# Tuning a Minibinder Against a Ferredoxin Domain

An arginine projects from a helix of the target, its positive charge set among acidic neighbours. The target is a (2Fe-2S) ferredoxin domain-containing protein from Desulfatibacillum, and the binder is a 63-residue minibinder that meets it with two helices. All structures and binding effects here are computed, not measured.

Target sequence: MVFVGLKYCGGCTPRYDRVEFVNRLKEKIAKHVRLVSYDDPRAEHVLVVVGCESACAETEPFKDKTVHLASQEEDLERMAETLIMLDNGNNT

Starting binder sequence: PKLTKKQLIKYSIYYDNQYVITRMLLERAQREGASTTTITTLKRMKQFNEEMREAIIAELREL

Folding the sequences together gives this model.
Amino acid sequence: MVFVGLKYCGGCTPRYDRVEFVNRLKEKIAKHVRLVSYDDPRAEHVLVVVGCESACAETEPFKDKTVHLASQEEDLERMAETLIMLDNGNNT
Amino acid sequence: PKLTKKQLIKYSIYYDNQYVITRMLLERAQREGASTTTITTLKRMKQFNEEMREAIIAELREL
Repeated sequence: MVFVGLKYCGGCTPRYDRVEFVNRLKEKIAKHVRLVSYDDPRAEHVLVVVGCESACAETEPFKDKTVHLASQEEDLERMAETLIMLDNGNNT
Repeated sequence: PKLTKKQLIKYSIYYDNQYVITRMLLERAQREGASTTTITTLKRMKQFNEEMREAIIAELREL
């Protein structure tokens, strides 16, 4: 089980329902990944869910963590695959 | 020299992020009416990043 921090960013006028995106993502990754607070010390990775095209320039809070970006509804399958591979990568 | 599984995962994440970044830059450039050269460059960068990520994922699937 891999822990991944969750952070919403760029919440001005999002073009998609980011909460629904995250809910659907959780279902796809449930066997491999648990989403936790972005500042949780168990998470070496953080998923940043970007709401508008003005991507947040603020990556300084995540400098000790690997950042993953999602910025539209169509990112769902790609993100799920990448996150699941983090758990598979820990299996040596 | 072959890349390790951990290196492949690291690079897949890098190209995945670059794909998202170049996609967002392209969408802004298109909305703001940027030059044809700028739009073509961003399309090529986006496509390159996507192809690199897919190639790395394909290698990871075989491990």

That arginine is the target's R78. Each mutant below changes one binder residue in the running best, which at first is the starting design.

## 1. R53A

With R53A, the binder's predicted hold on the target tightens. On helix 2, the old arginine packs against target R78, hydrogen-bonds to its backbone and to T82, and forms a salt bridge with E81. Alanine keeps none of this, but binder D16 and E27 gain hydrogen bonds to target T82 and Q72, respectively. Removing a positive charge beside R78 may outweigh the lost contacts. R53A is carried forward.

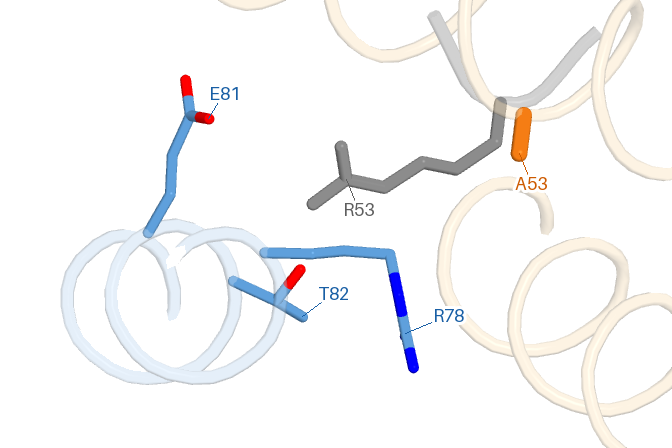
R53A beside target R78, E81 and T82, with the old side chain gray, the new one orange and target residues blue. Only one of the repeated predictions is pictured each time, with dashes for its possible hydrogen bonds; the text counts only contacts that most of the models share.

## 2. A53W

The binder carrying A53W is predicted to underperform the running best. Where alanine has no steady contact, tryptophan lies against target R78 and hydrogen-bonds to T82, while binder I57 loses contact with target M85. The ring may cost more than it returns in these surroundings, and alanine stays.

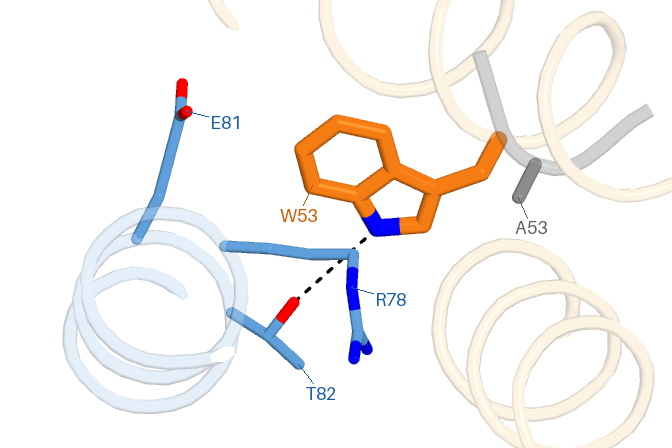
A53W with target R78, E81 and T82.

## 3. Y19F

Relative to the running best, Y19F makes an equivalent binder in the prediction. On helix 1, tyrosine only grazes target E74, and phenylalanine only grazes D75 and R78. The hydroxyl seems to contribute little here, and the mutation is not kept.

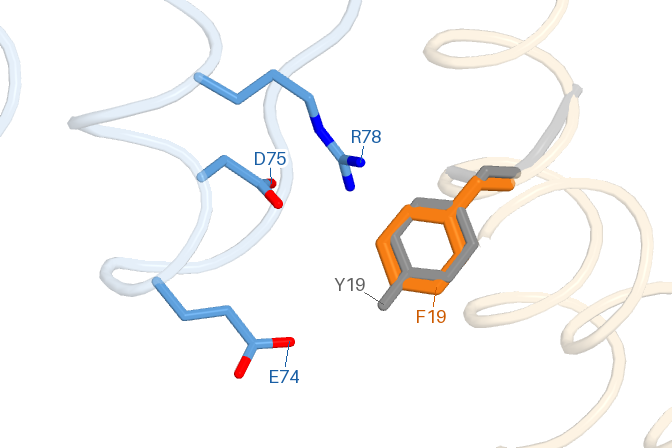
Y19F with target E74, D75 and R78.

## 4. L25M

The L25M mutant is expected to bind about as tightly as the running best. Neither side chain at this helix 1 position makes steady contact with the target, which probably explains the indifference. Leucine stays.

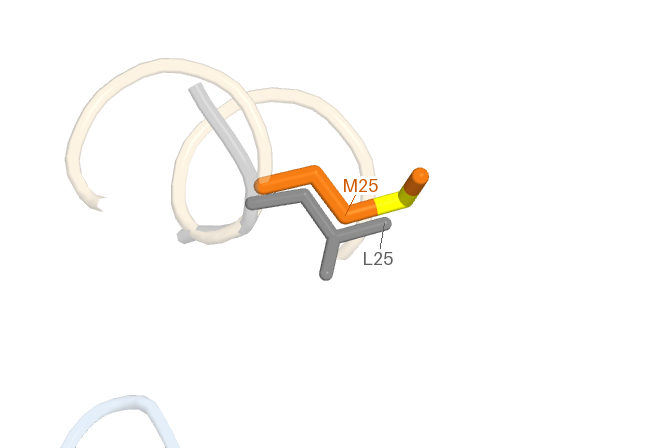
L25M, with no target residue near enough to draw.

## 5. R31Y

For R31Y, predicted binding holds. The helix 1 arginine forms a salt bridge with target E53, whereas tyrosine finds no lasting partner. Binder R28 picks up a bridge to E53, which may compensate, or the original bridge may simply matter little. The mutation is dropped.

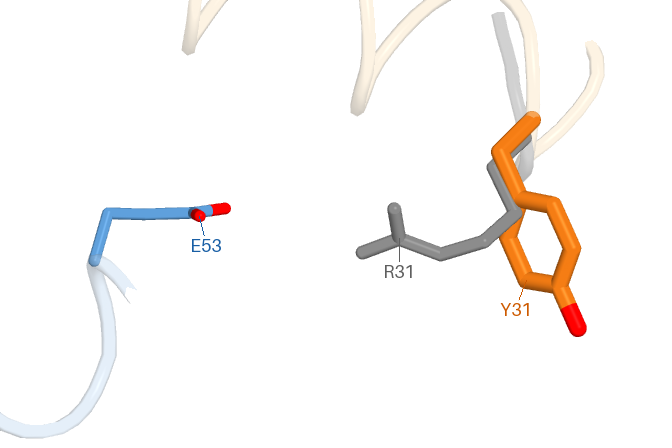
R31Y with target E53.

## 6. E27K

E27K: essentially no change in computed binding. The helix 1 glutamate pairs with target R15 and hydrogen-bonds to Q72. Lysine keeps the Q72 bond and rests against target E53 instead. With both charges nearby, this patch appears to accept either sign. Glutamate stays.

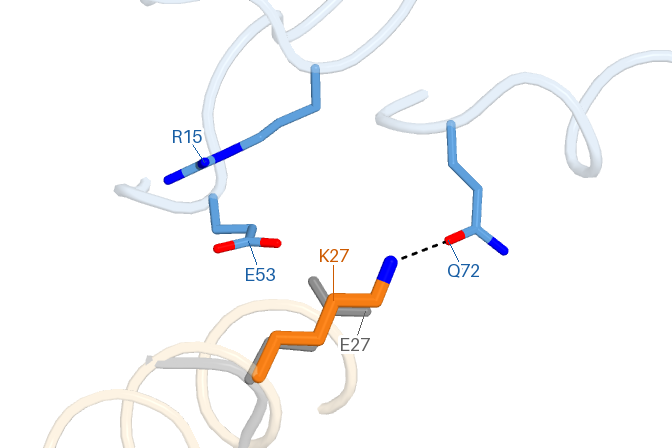
E27K with target R15, E53 and Q72.

## 7. I13L

With I13L, the modelled hold on the target loosens sharply. Isoleucine on helix 1 sits against T66 and H68 of a target strand. The leucine mutant cannot be placed reliably on the target, so there are no new contacts to explain the loss. Leucine differs only in where it branches, a reminder that similar residues need not be interchangeable. Isoleucine stays.

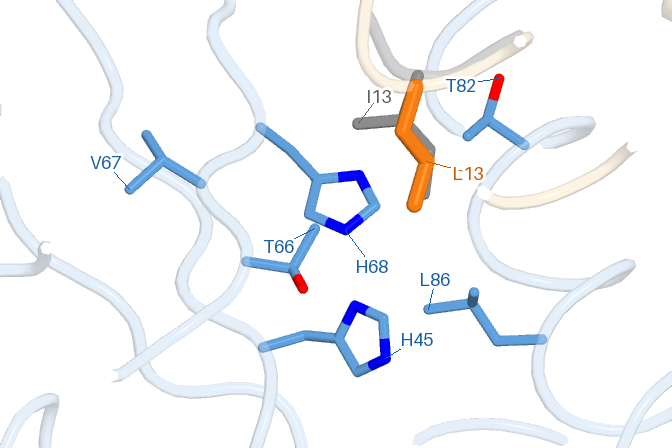
I13L with target residues including T66, V67 and H68.

## 8. I13F

The binder carrying I13F falls far short of the running best in predicted binding. Phenylalanine keeps target T66 and H68 and also reaches H45, T82 and L86. Elsewhere, binder D16 and E27 lose their hydrogen bonds to target T82 and Q72, and binder I57 leaves target E81. In this design, accommodating the ring may disturb the wider interface. The mutation is discarded.

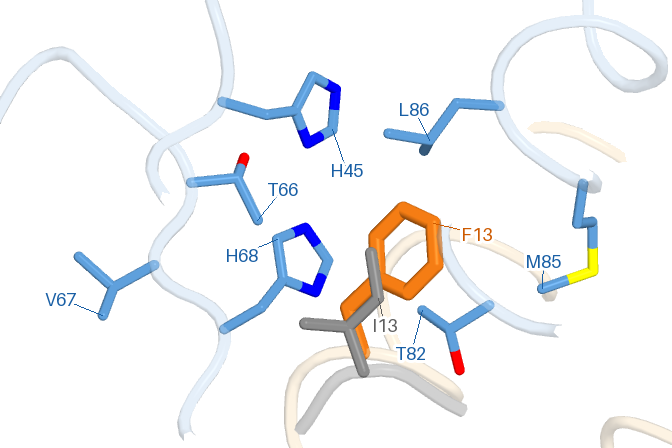
I13F with target residues including H45, T66, H68, T82 and L86.

## 9. R23K

Relative to the running best, R23K makes a much poorer predicted binder. The helix 1 arginine hydrogen-bonds to target S71, leans on Q72 and forms salt bridges with both E74 and D75. Lysine retains all but the E74 bridge, and binder M24 loses contact with target S71. Charge alone seems insufficient, perhaps because arginine's broad guanidinium group can serve two acids at once. Arginine stays.

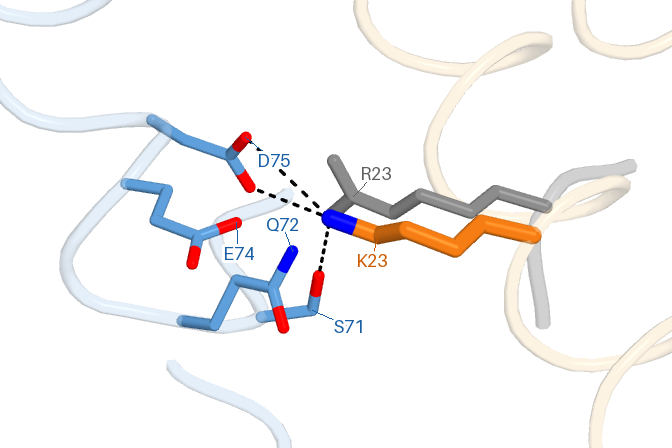
R23K with target S71, Q72, E74 and D75.

## 10. M24L

The M24L mutant is predicted to bind less tightly than the running best. Methionine on helix 1 nestles against target V50, E53 and S71. Leucine misses V50, and binder E27 loses its hydrogen bond to target Q72. The longer, flexible methionine probably reaches where a branched chain cannot, and it is retained.

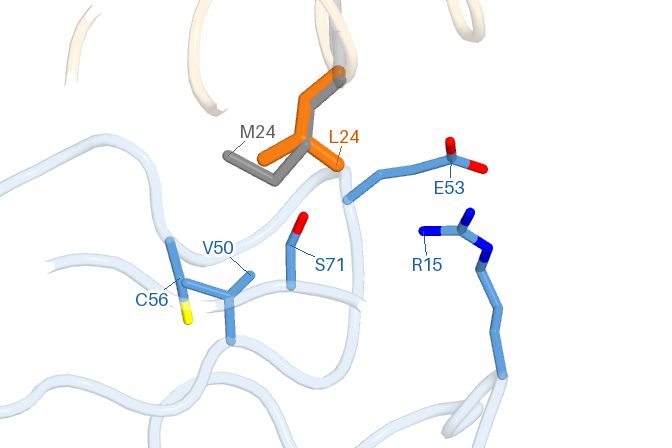
M24L with target residues including V50, E53 and S71.

## 11. R31H

For R31H, computed binding holds. Histidine gives up arginine's salt bridge with target E53, and this time no other binder residue takes it over. That suggests the bridge is dispensable. The running best is unchanged.

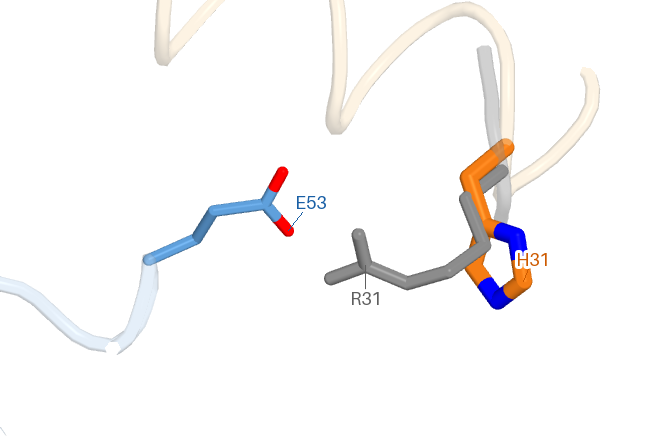
R31H with target E53.

## 12. R23N

R23N: a worse predicted binder. The short, neutral asparagine hydrogen-bonds to target Q72 but loses S71 and both salt bridges, and binder E27 loses its own bond to Q72. Arginine's reach to both acids again seems valuable, although the contacts do not explain why lysine fares worse than asparagine. Arginine stays.

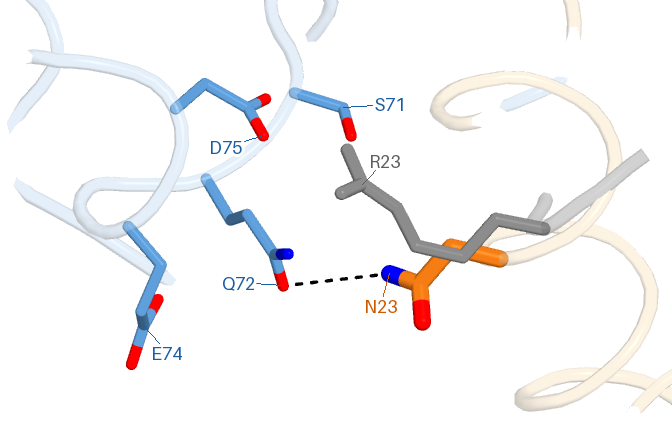
R23N with target S71, Q72, E74 and D75.

## 13. D16S

With D16S, the predicted hold on the target tightens. The helix 1 aspartate forms a salt bridge with target R78 and a hydrogen bond to T82. Serine trades these for a hydrogen bond to R78, against which it still packs. Binder Y19 gains a hydrogen bond to target E74, and binder R23 now packs against that glutamate too. The smaller side chain may let its neighbours settle more favorably. D16S joins R53A in the running best.

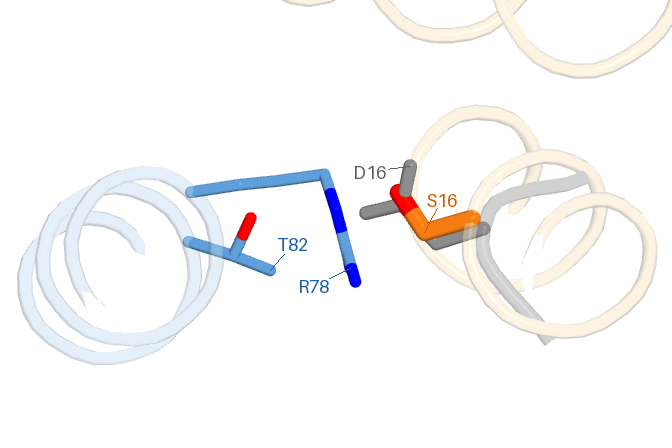
D16S with target R78 and T82.

## 14. S12M

The binder carrying S12M roughly matches the running best in modelled binding. Serine on helix 1 scarcely reaches target T82, whereas methionine covers T82 and M85. Binder R23 loses its packing against target E74, which may offset the gain. Serine stays.

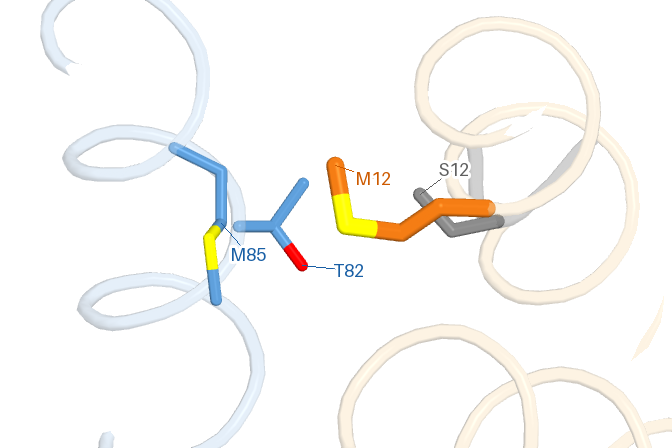
S12M with target T82 and M85.

## 15. A53W

Relative to the running best, A53W makes a better predicted binder. Unlike alanine, tryptophan engages the target, lying against R78 and E81 and hydrogen-bonding to T82. Target R78 also gains a backbone hydrogen bond with binder S16 and packing from binder Y19, though a few other contacts lapse, including Y19's bond to target E74.

The same mutation is unfavorable in mutant 2, and the two backgrounds differ only by D16S. Serine plausibly leaves R78 freer to accommodate the ring. A53W is carried forward.

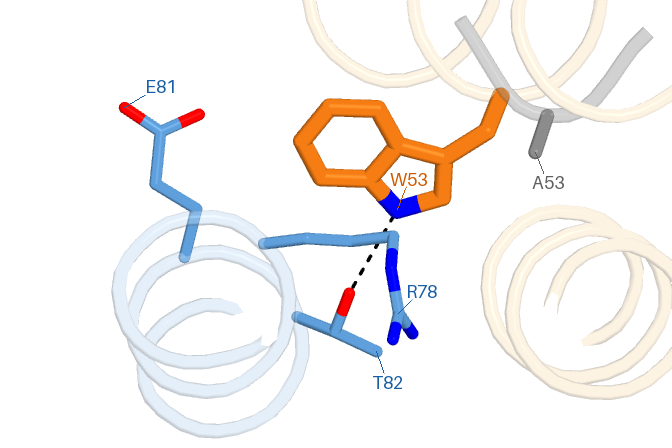
A53W with target R78, E81 and T82.

## 16. I9K

The I9K mutant is expected to bind about as tightly as the running best. Isoleucine on helix 1 brushes target M85, L86 and G89, while lysine hydrogen-bonds to the M85 backbone. Such a bond may gain little over one to water. Isoleucine stays.

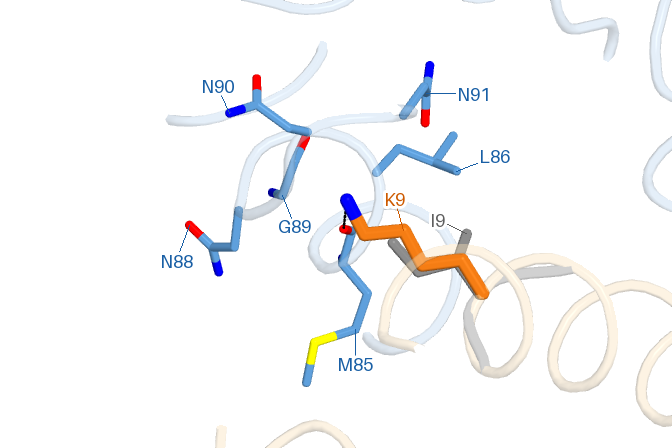
I9K with target residues including M85, L86 and G89.

## 17. I13Y

For I13Y, predicted binding holds. Tyrosine keeps isoleucine's contacts with target T66 and H68 and adds H45 and L86, while binder K5 and R23 lose packing against target G89 and E74, respectively. A ring can evidently be accommodated, but both the hydroxyl and the background differ from I13F, so neither can be credited. The mutation is not kept.

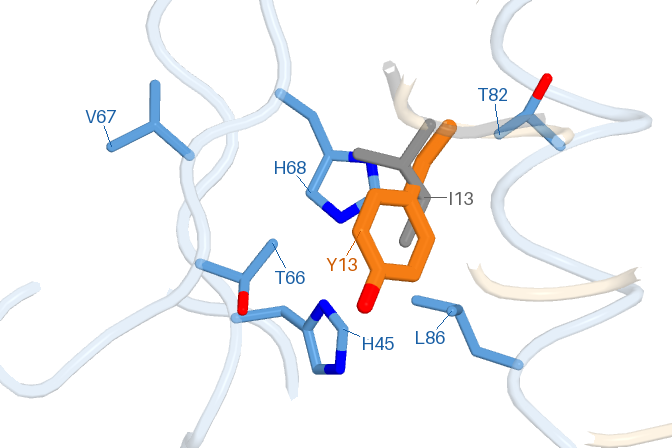
I13Y with target residues including H45, T66, H68 and L86.

## What this target wants

The best design overall is mutant 15, which differs from the start by D16S and R53W. It has a confidently modelled interface and is predicted to bind far better than the starting design.

Final binder sequence: PKLTKKQLIKYSIYYSNQYVITRMLLERAQREGASTTTITTLKRMKQFNEEMWEAIIAELREL

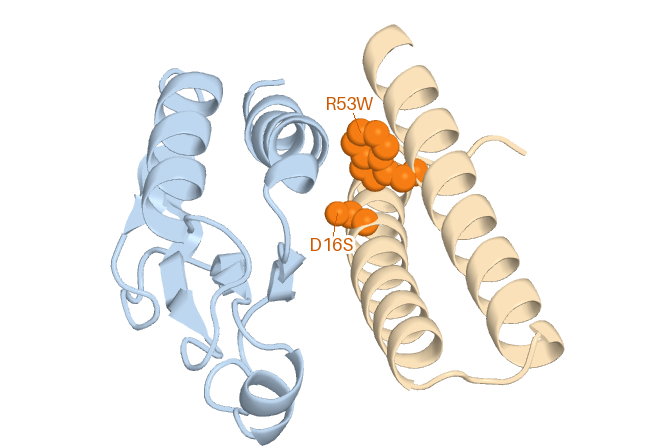
The final complex, with the target pale blue, the binder pale orange and the side chains changed by D16S and R53W as orange spheres.

Around target R78, the predictions favor neutral binder residues: a small serine at 16 and, with it in place, tryptophan at 53. They also favor arginine at 23 to span target E74 and D75, methionine at 24 against target E53 and S71, and isoleucine at 13 against T66 and H68, with tyrosine an equal in the final background. Binder N17, V20 and I21 gather on target L69, though no mutant tests them. The mutations tried at binder positions 9, 12, 19, 25, 27 and 31 make little predicted difference.

The predictions disfavor lysine or asparagine at 23, leucine at 24, and leucine or phenylalanine at 13, at least in the background tested. They also argue against pairing aspartate at 16 with arginine or tryptophan at 53, however attractive the individual contacts look.